Researcher: The target is a cystatin-A-like protein from Cyprinidae: MSNFGGWSDIKLFNPEVKRICFEVRPEIEKKIGTDFKIFIPVVYSSQLVAGKNYMFKVLVNVDGDGVCVHALIFQALPCDGGELIVTEIQYPKSVDDPLIPPEHLQK

The starting binder is a nanobody, numbered sequentially along its chain: QVQLQESGGGLVQAGGSLRLSCKASGINVDLYLVTWYRQAPGKERELVALIFNDGSTYTVDSVKGRFTISRDNVQNTVYLEMNNLKPEDTAVYYCNAFDPLDNIHYWGQGTQVTVSS

Backbone model:
Amino acid sequence: MSNFGGWSDIKLFNPEVKRICFEVRPEIEKKIGTDFKIFIPVVYSSQLVAGKNYMFKVLVNVDGDGVCVHALIFQALPCDGGELIVTEIQYPKSVDDPLIPPEHLQK
Amino acid sequence: QVQLQESGGGLVQAGGSLRLSCKASGINVDLYLVTWYRQAPGKERELVALIFNDGSTYTVDSVKGRFTISRDNVQNTVYLEMNNLKPEDTAVYYCNAFDPLDNIHYWGQGTQVTVSS
């Protein structure tokens, strides 16, 4: 599968990125309007910008074939305060839906 | 070839304990999301517990405090330790290994757990 404009290959979470994903969980739940019973980070991709973008795939429902959230997160540079912002959410997604960044970020 | 083999099921009285094993071959369990599911007659399959590649775990509320998932990377085996068993825990228990990079699931054949009162 081809990489999209400056985005990394799809990766398994490591402890640092998992912490980031759990830190933004409340904002993800707020934007969707649901308190998920489960919240399991599955895979991610990242993009260097002035800061860093993340695309997360998170499993949030295991009934049937499973339901995921695809979330876009911006992390500001440390000199800009290091803030984490949920910039886009795609929900509901299936486990099998590919993790594709928004078109305006693929260049 | 990837194979998952569950064992350790059986008949037990309420309040008893069992330890289920999911022994893998053809994969290293520490690279996969490994999940125990169960399915009671006439009911949909439900998640019970899972262990992620980094060793973090999740257990559903209905069995939290009674069931513990663990992994032995040397034996290439994932365990489900079940304590204080209740008749409502009666089900076939299945092991699933998921490769989220390729979206591939591997399933075991299941092991029957029957809890009598």

Where does it sit?

Modeller: On a largely hydrophobic patch. In the binder's CDR2, Phe52 covers target Ile40 and Val42, Tyr58 meets target Ile38, and Asp54 and Ser56 engage target Lys18. CDR3 adds nonpolar contacts, and framework Leu47 rests on target Val62. These structures, like every verdict on binding here, are computed rather than measured.

Researcher: Is binding preserved in the Leu101 to Phe variant?

Modeller: No, it's predicted to fall sharply. In CDR3, Leu101 lies against target Ile10, Lys11 and Leu12. With Phe, the binder has no reliable pose, so a poor fit for the larger ring is only an inference.

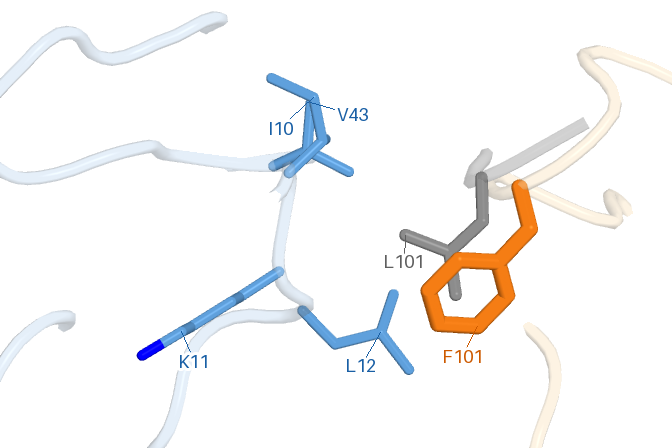
Leu101 to Phe, laid onto the earlier pose, with the old side chain gray, the new one orange, and target Ile10, Lys11, Leu12 and Val43 blue. These views use one predicted model apiece and draw its polar contacts as dashes; only those that persist from model to model count as bonds in the text.

Researcher: Would Asn53 to Asp be expected to raise or lower binding?

Modeller: Lower it, most likely by a lot. This CDR2 residue only grazes target Leu12, and the variant cannot be placed with confidence. A charge beside that nonpolar side chain may be costly.

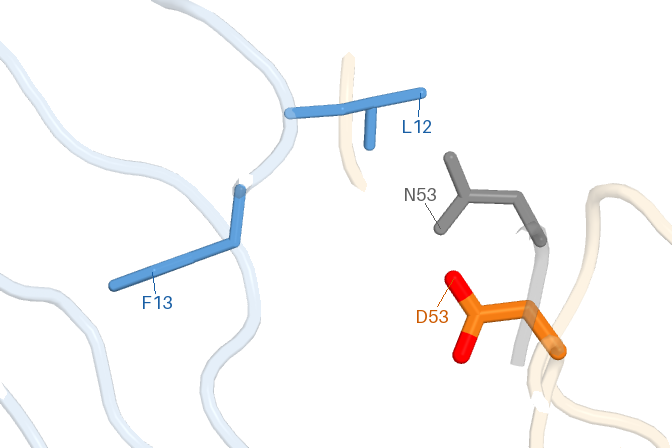
Asn53 to Asp, with target Leu12 and Phe13.

Researcher: True or false: Ile104 to Arg would boost affinity.

Modeller: True, predicted affinity goes up. Neither side chain at this CDR3 position touches the target consistently, so the contacts don't explain the gain. Arg104 enters the working design.

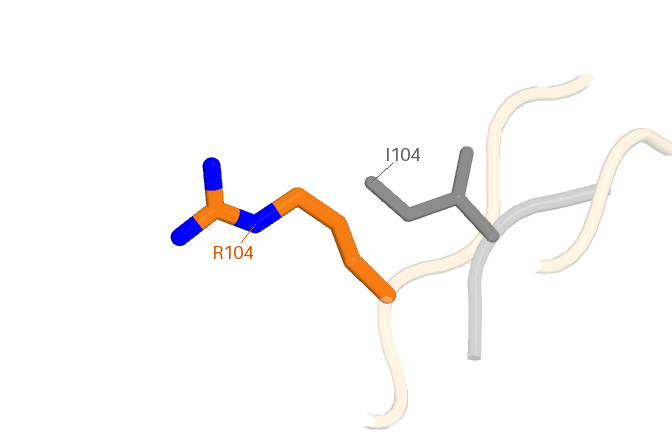
Ile104 to Arg, with no target residue close enough to draw.

Researcher: Sort Phe98 to Leu: stronger binder, weaker binder, or no change.

Modeller: Much weaker, by prediction. Phe98 in CDR3 presses against target Val95, and Leu leaves no trustworthy pose. The smaller side chain may fail to replace the ring's flat packing surface.

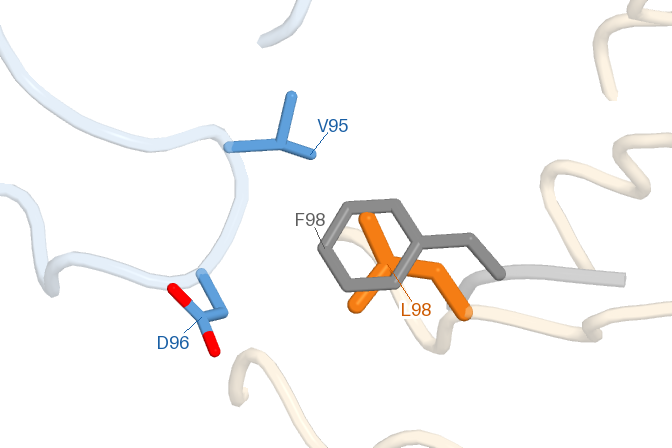
Phe98 to Leu, with target Val95 and Asp96.

Researcher: Is the Pro100 to Met variant stronger or weaker than the working design?

Modeller: Weaker, as modelled. Pro100 in CDR3 contacts target Val42 and Val43, while Met trades Val43 for Leu12. Binder Leu50 gains target Ile40, but Phe52 loses target Val42. Also gone are binder Asp61's salt bridge to target Lys37 and binder Asn103's hydrogen bond to the target's Asp96 backbone. Proline's rigidity may keep the loop seated.

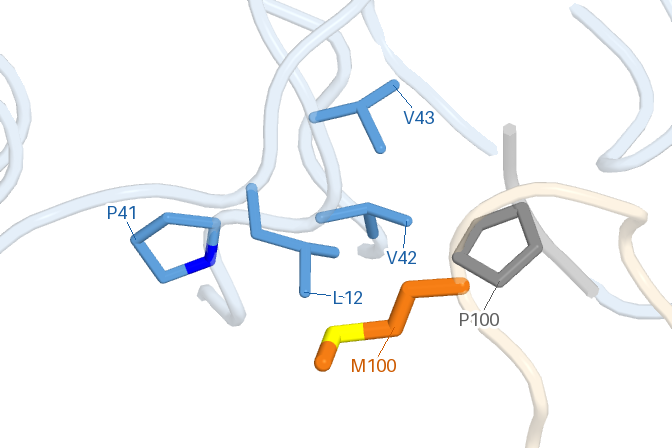
Pro100 to Met, with target Leu12, Pro41, Val42 and Val43.

Researcher: True or false: Phe52 to Leu weakens the binder.

Modeller: False; predicted binding barely shifts. This CDR2 position switches from target Val42 to Ile40, which binder Leu50 also picks up. One hydrophobic contact seems to compensate for another. The working design keeps Phe52.

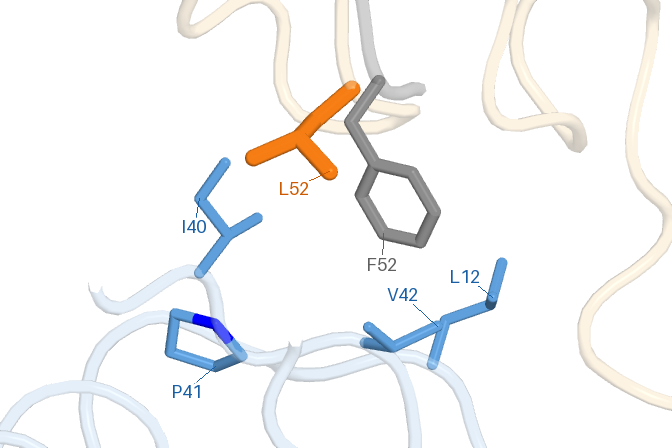
Phe52 to Leu, with target Leu12, Ile40, Pro41 and Val42.

Researcher: Does Tyr58 to Phe preserve binding?

Modeller: No, computed binding is reduced. In the working design's CDR2, Tyr58 touches target Ile38 and Val62. Without the hydroxyl, the ring meets Ile38 and Ile40 instead. Binder Phe52 moves from target Val42 to Pro41, and the salt bridge to target Lys37 breaks, suggesting a less favorable seating overall.

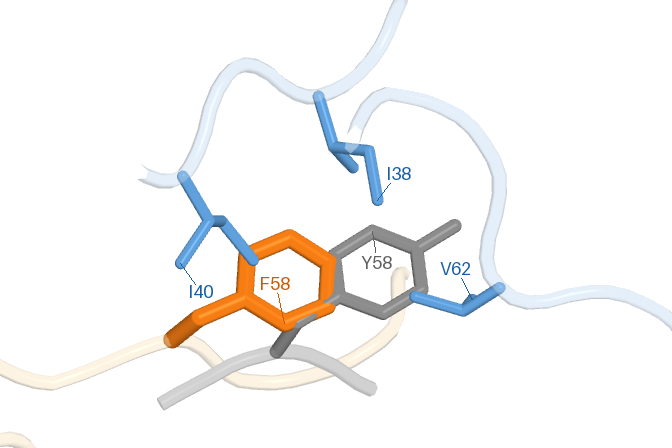
Tyr58 to Phe, with target Ile38, Ile40 and Val62.

Researcher: Should Tyr58 to Val raise or lower binding?

Modeller: Raise it, and the predicted gain is large. Val keeps the same target partners, Ile38 and Val62, so contacts alone don't explain this. Perhaps a compact branched side chain fits those aliphatic residues more easily than a ring. Val58 joins Arg104 in the working design.

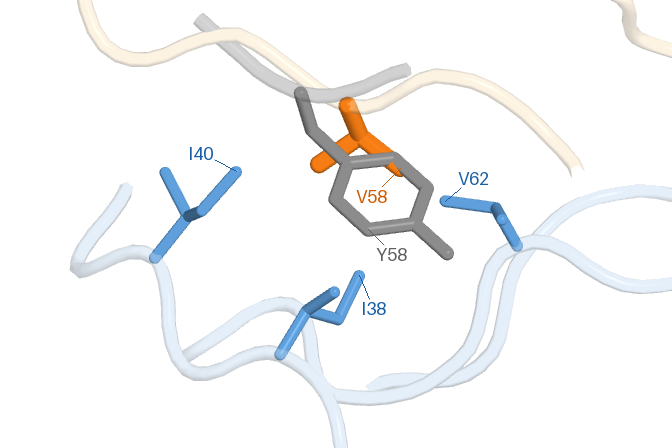
Tyr58 to Val, with target Ile38, Ile40 and Val62.

Researcher: True or false: Val58 to Ile would increase affinity.

Modeller: False; expected affinity drops steeply. Ile gives up target Ile38 and Val62 for Ile40, while binder Ser56 loses its own contact with Ile40. One extra methylene changes the partners, so exact shape appears to matter here.

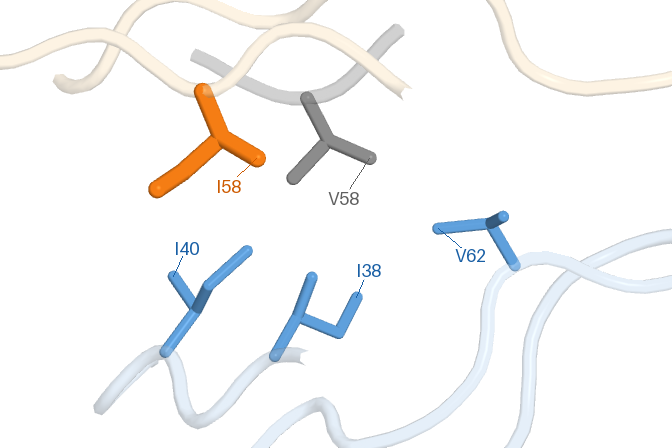
Val58 to Ile, with target Ile38, Ile40 and Val62.

Researcher: Which bin for Pro100 to Arg: stronger, weaker, or unchanged?

Modeller: Far weaker, in the prediction. Arg leaves target Val42 and Val43 for Ile10, Lys11 and Leu12, hydrogen bonding to the Ile10 backbone. The pose shifts, giving the framework new contacts with target Gly64 and Val62, while binder Ser56, Val58 and Phe98 lose target Ile40, Ile38 and Val95, respectively. The new contacts apparently cannot repay the lost packing.

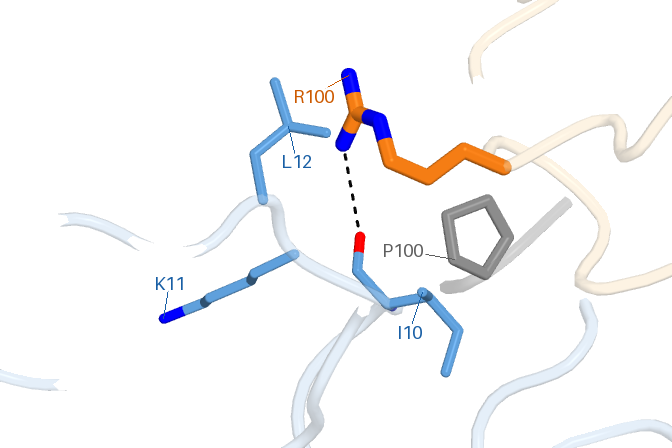
Pro100 to Arg, with the old binder laid onto the new pose beside target Ile10, Lys11 and Leu12.

Researcher: Which better describes the Leu101 to Ala variant, stronger or weaker?

Modeller: Weaker, by a wide computed margin. Where Leu covers target Ile10, Lys11 and Leu12, Ala merely brushes Met1, Ser2 and Ile10. The binder repositions, making new contacts with target Gly64 and Leu12. However, its Leu47 leaves target Val62, Ser56 leaves target Ile40, and Asp54 loses its salt bridge to target Lys18. Taken with the Phe variant, this suggests a site sized for leucine.

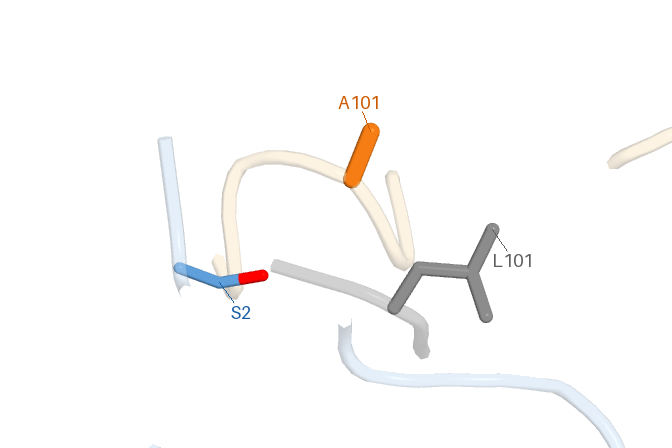
Leu101 to Ala, with the old binder laid onto the new pose beside target Ser2.

Researcher: True or false: Thr57 to Phe makes a weaker binder.

Modeller: False, it's predicted to become stronger. Neither residue at this CDR2 position makes a persistent target contact, so the cause is unclear. The substitution is carried forward.

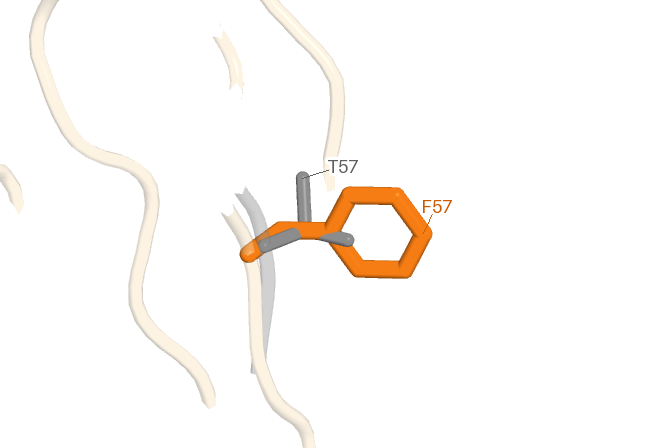
Thr57 to Phe, with no target residue close enough to draw.

Researcher: With Phe57 in place, is binding preserved on reverting Val58 to Tyr?

Modeller: No, modelled binding declines. Both residues touch target Ile38 and Val62, but with Tyr, binder Leu50 loses target Leu59. The bulkier ring may hinder neighboring packing. Val58 stays.

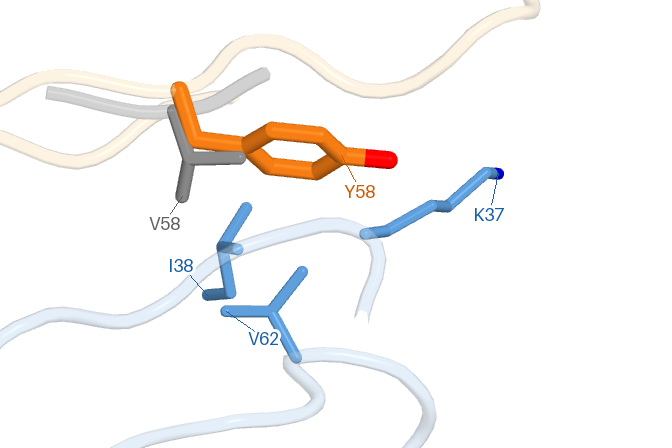
Val58 to Tyr, with target Lys37, Ile38 and Val62.

Researcher: Would you expect Leu50 to Asp to raise or lower binding?

Modeller: Lower it greatly, the prediction says. Leu50 in CDR2 nestles against target Leu59, and with Asp no dependable pose emerges. Burying a carboxylate against a hydrophobic surface probably costs too much.

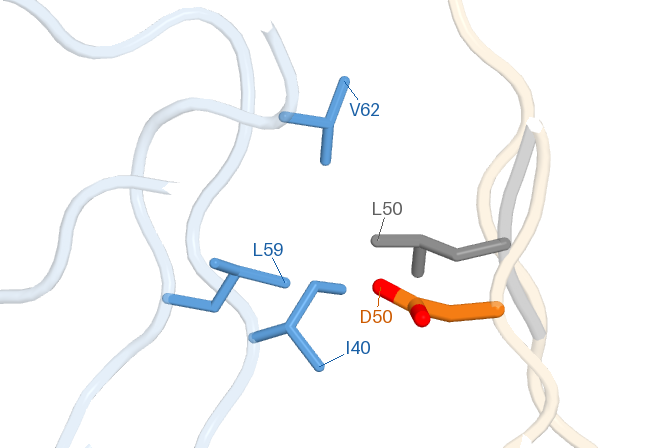
Leu50 to Asp, with target Ile40, Leu59 and Val62.

Researcher: True or false: Phe98 to Trp would boost affinity.

Modeller: False; predicted affinity falls a long way. Trp retains target Val95 and adds Val42. Binder Phe52 gains target Pro41, while Ser56 loses target Ile40. Those changes don't readily explain so large a drop, but since Leu also fares badly, the site may need Phe's particular size and shape.

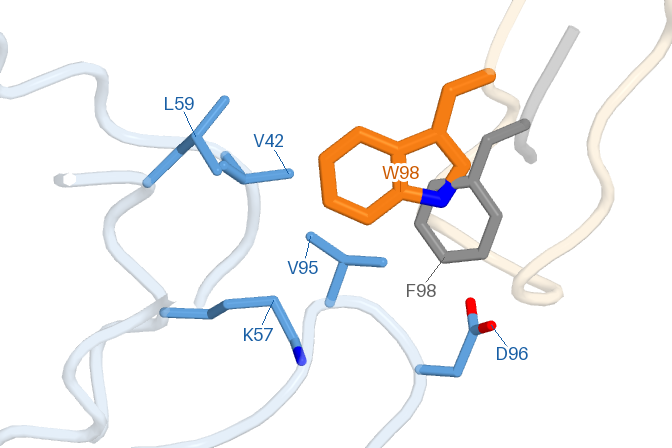
Phe98 to Trp, with target Val42, Lys57, Leu59, Val95 and Asp96.

Researcher: Sort Gly55 to Asp: stronger, weaker, or no change.

Modeller: Weaker, as computed. Neither residue has a lasting target contact to account for it. Glycine may permit a CDR2 backbone turn that suits Asp less well.

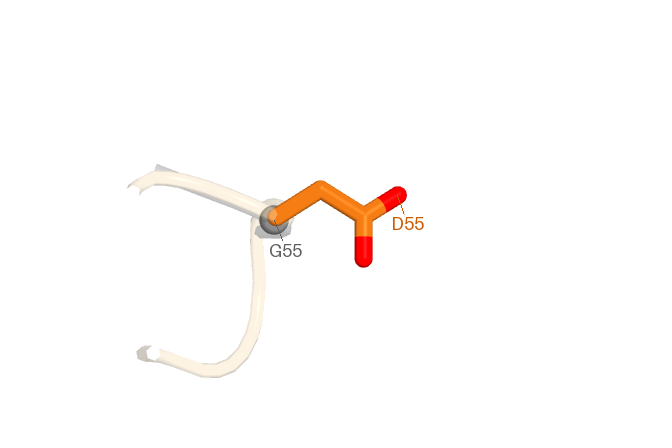
Gly55 to Asp, with no target residue close enough to draw.

Researcher: Which design comes out best overall?

Modeller: The one combining Ile104 to Arg, Tyr58 to Val and Thr57 to Phe, which has a confidently modelled interface and is predicted to bind far better than the start: QVQLQESGGGLVQAGGSLRLSCKASGINVDLYLVTWYRQAPGKERELVALIFNDGSFVTVDSVKGRFTISRDNVQNTVYLEMNNLKPEDTAVYYCNAFDPLDNRHYWGQGTQVTVSS

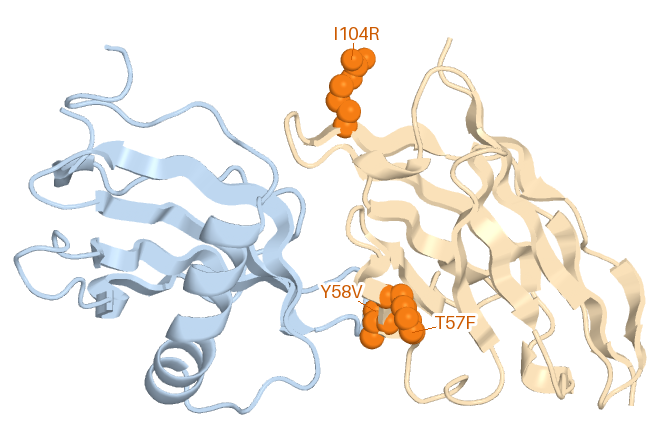
The final complex, with the target pale blue, the binder pale orange, and side chains that differ from the start as orange spheres.

Researcher: What does this target want from a binder?

Modeller: The predictions favor closely fitted hydrophobic side chains. In CDR2, that means compact Val58 against target Ile38 and Val62, Leu50 against target Leu59, and Phe or Leu at 52 near target Ile40 and Val42. In CDR3, they favor aromatic Phe98 on target Val95, rigid Pro100 on target Val42 and Val43, and Leu101 along target Ile10 to Leu12.

Polar contacts complete the modelled interface. Binder Arg45, Asp54 and Asp61 form salt bridges with target Asp65, Lys18 and Lys37, respectively, and binder Asn103 and His105 hydrogen bond to target Asp96. Phe57, Arg104 and Gly55 are preferred in the binder despite lacking steady contacts.

The predictions disfavor Asp at binder positions 50, 53 and 55, a ring or Ile at 58, replacing Pro100 with a long side chain, and going either larger or smaller at 98 and 101.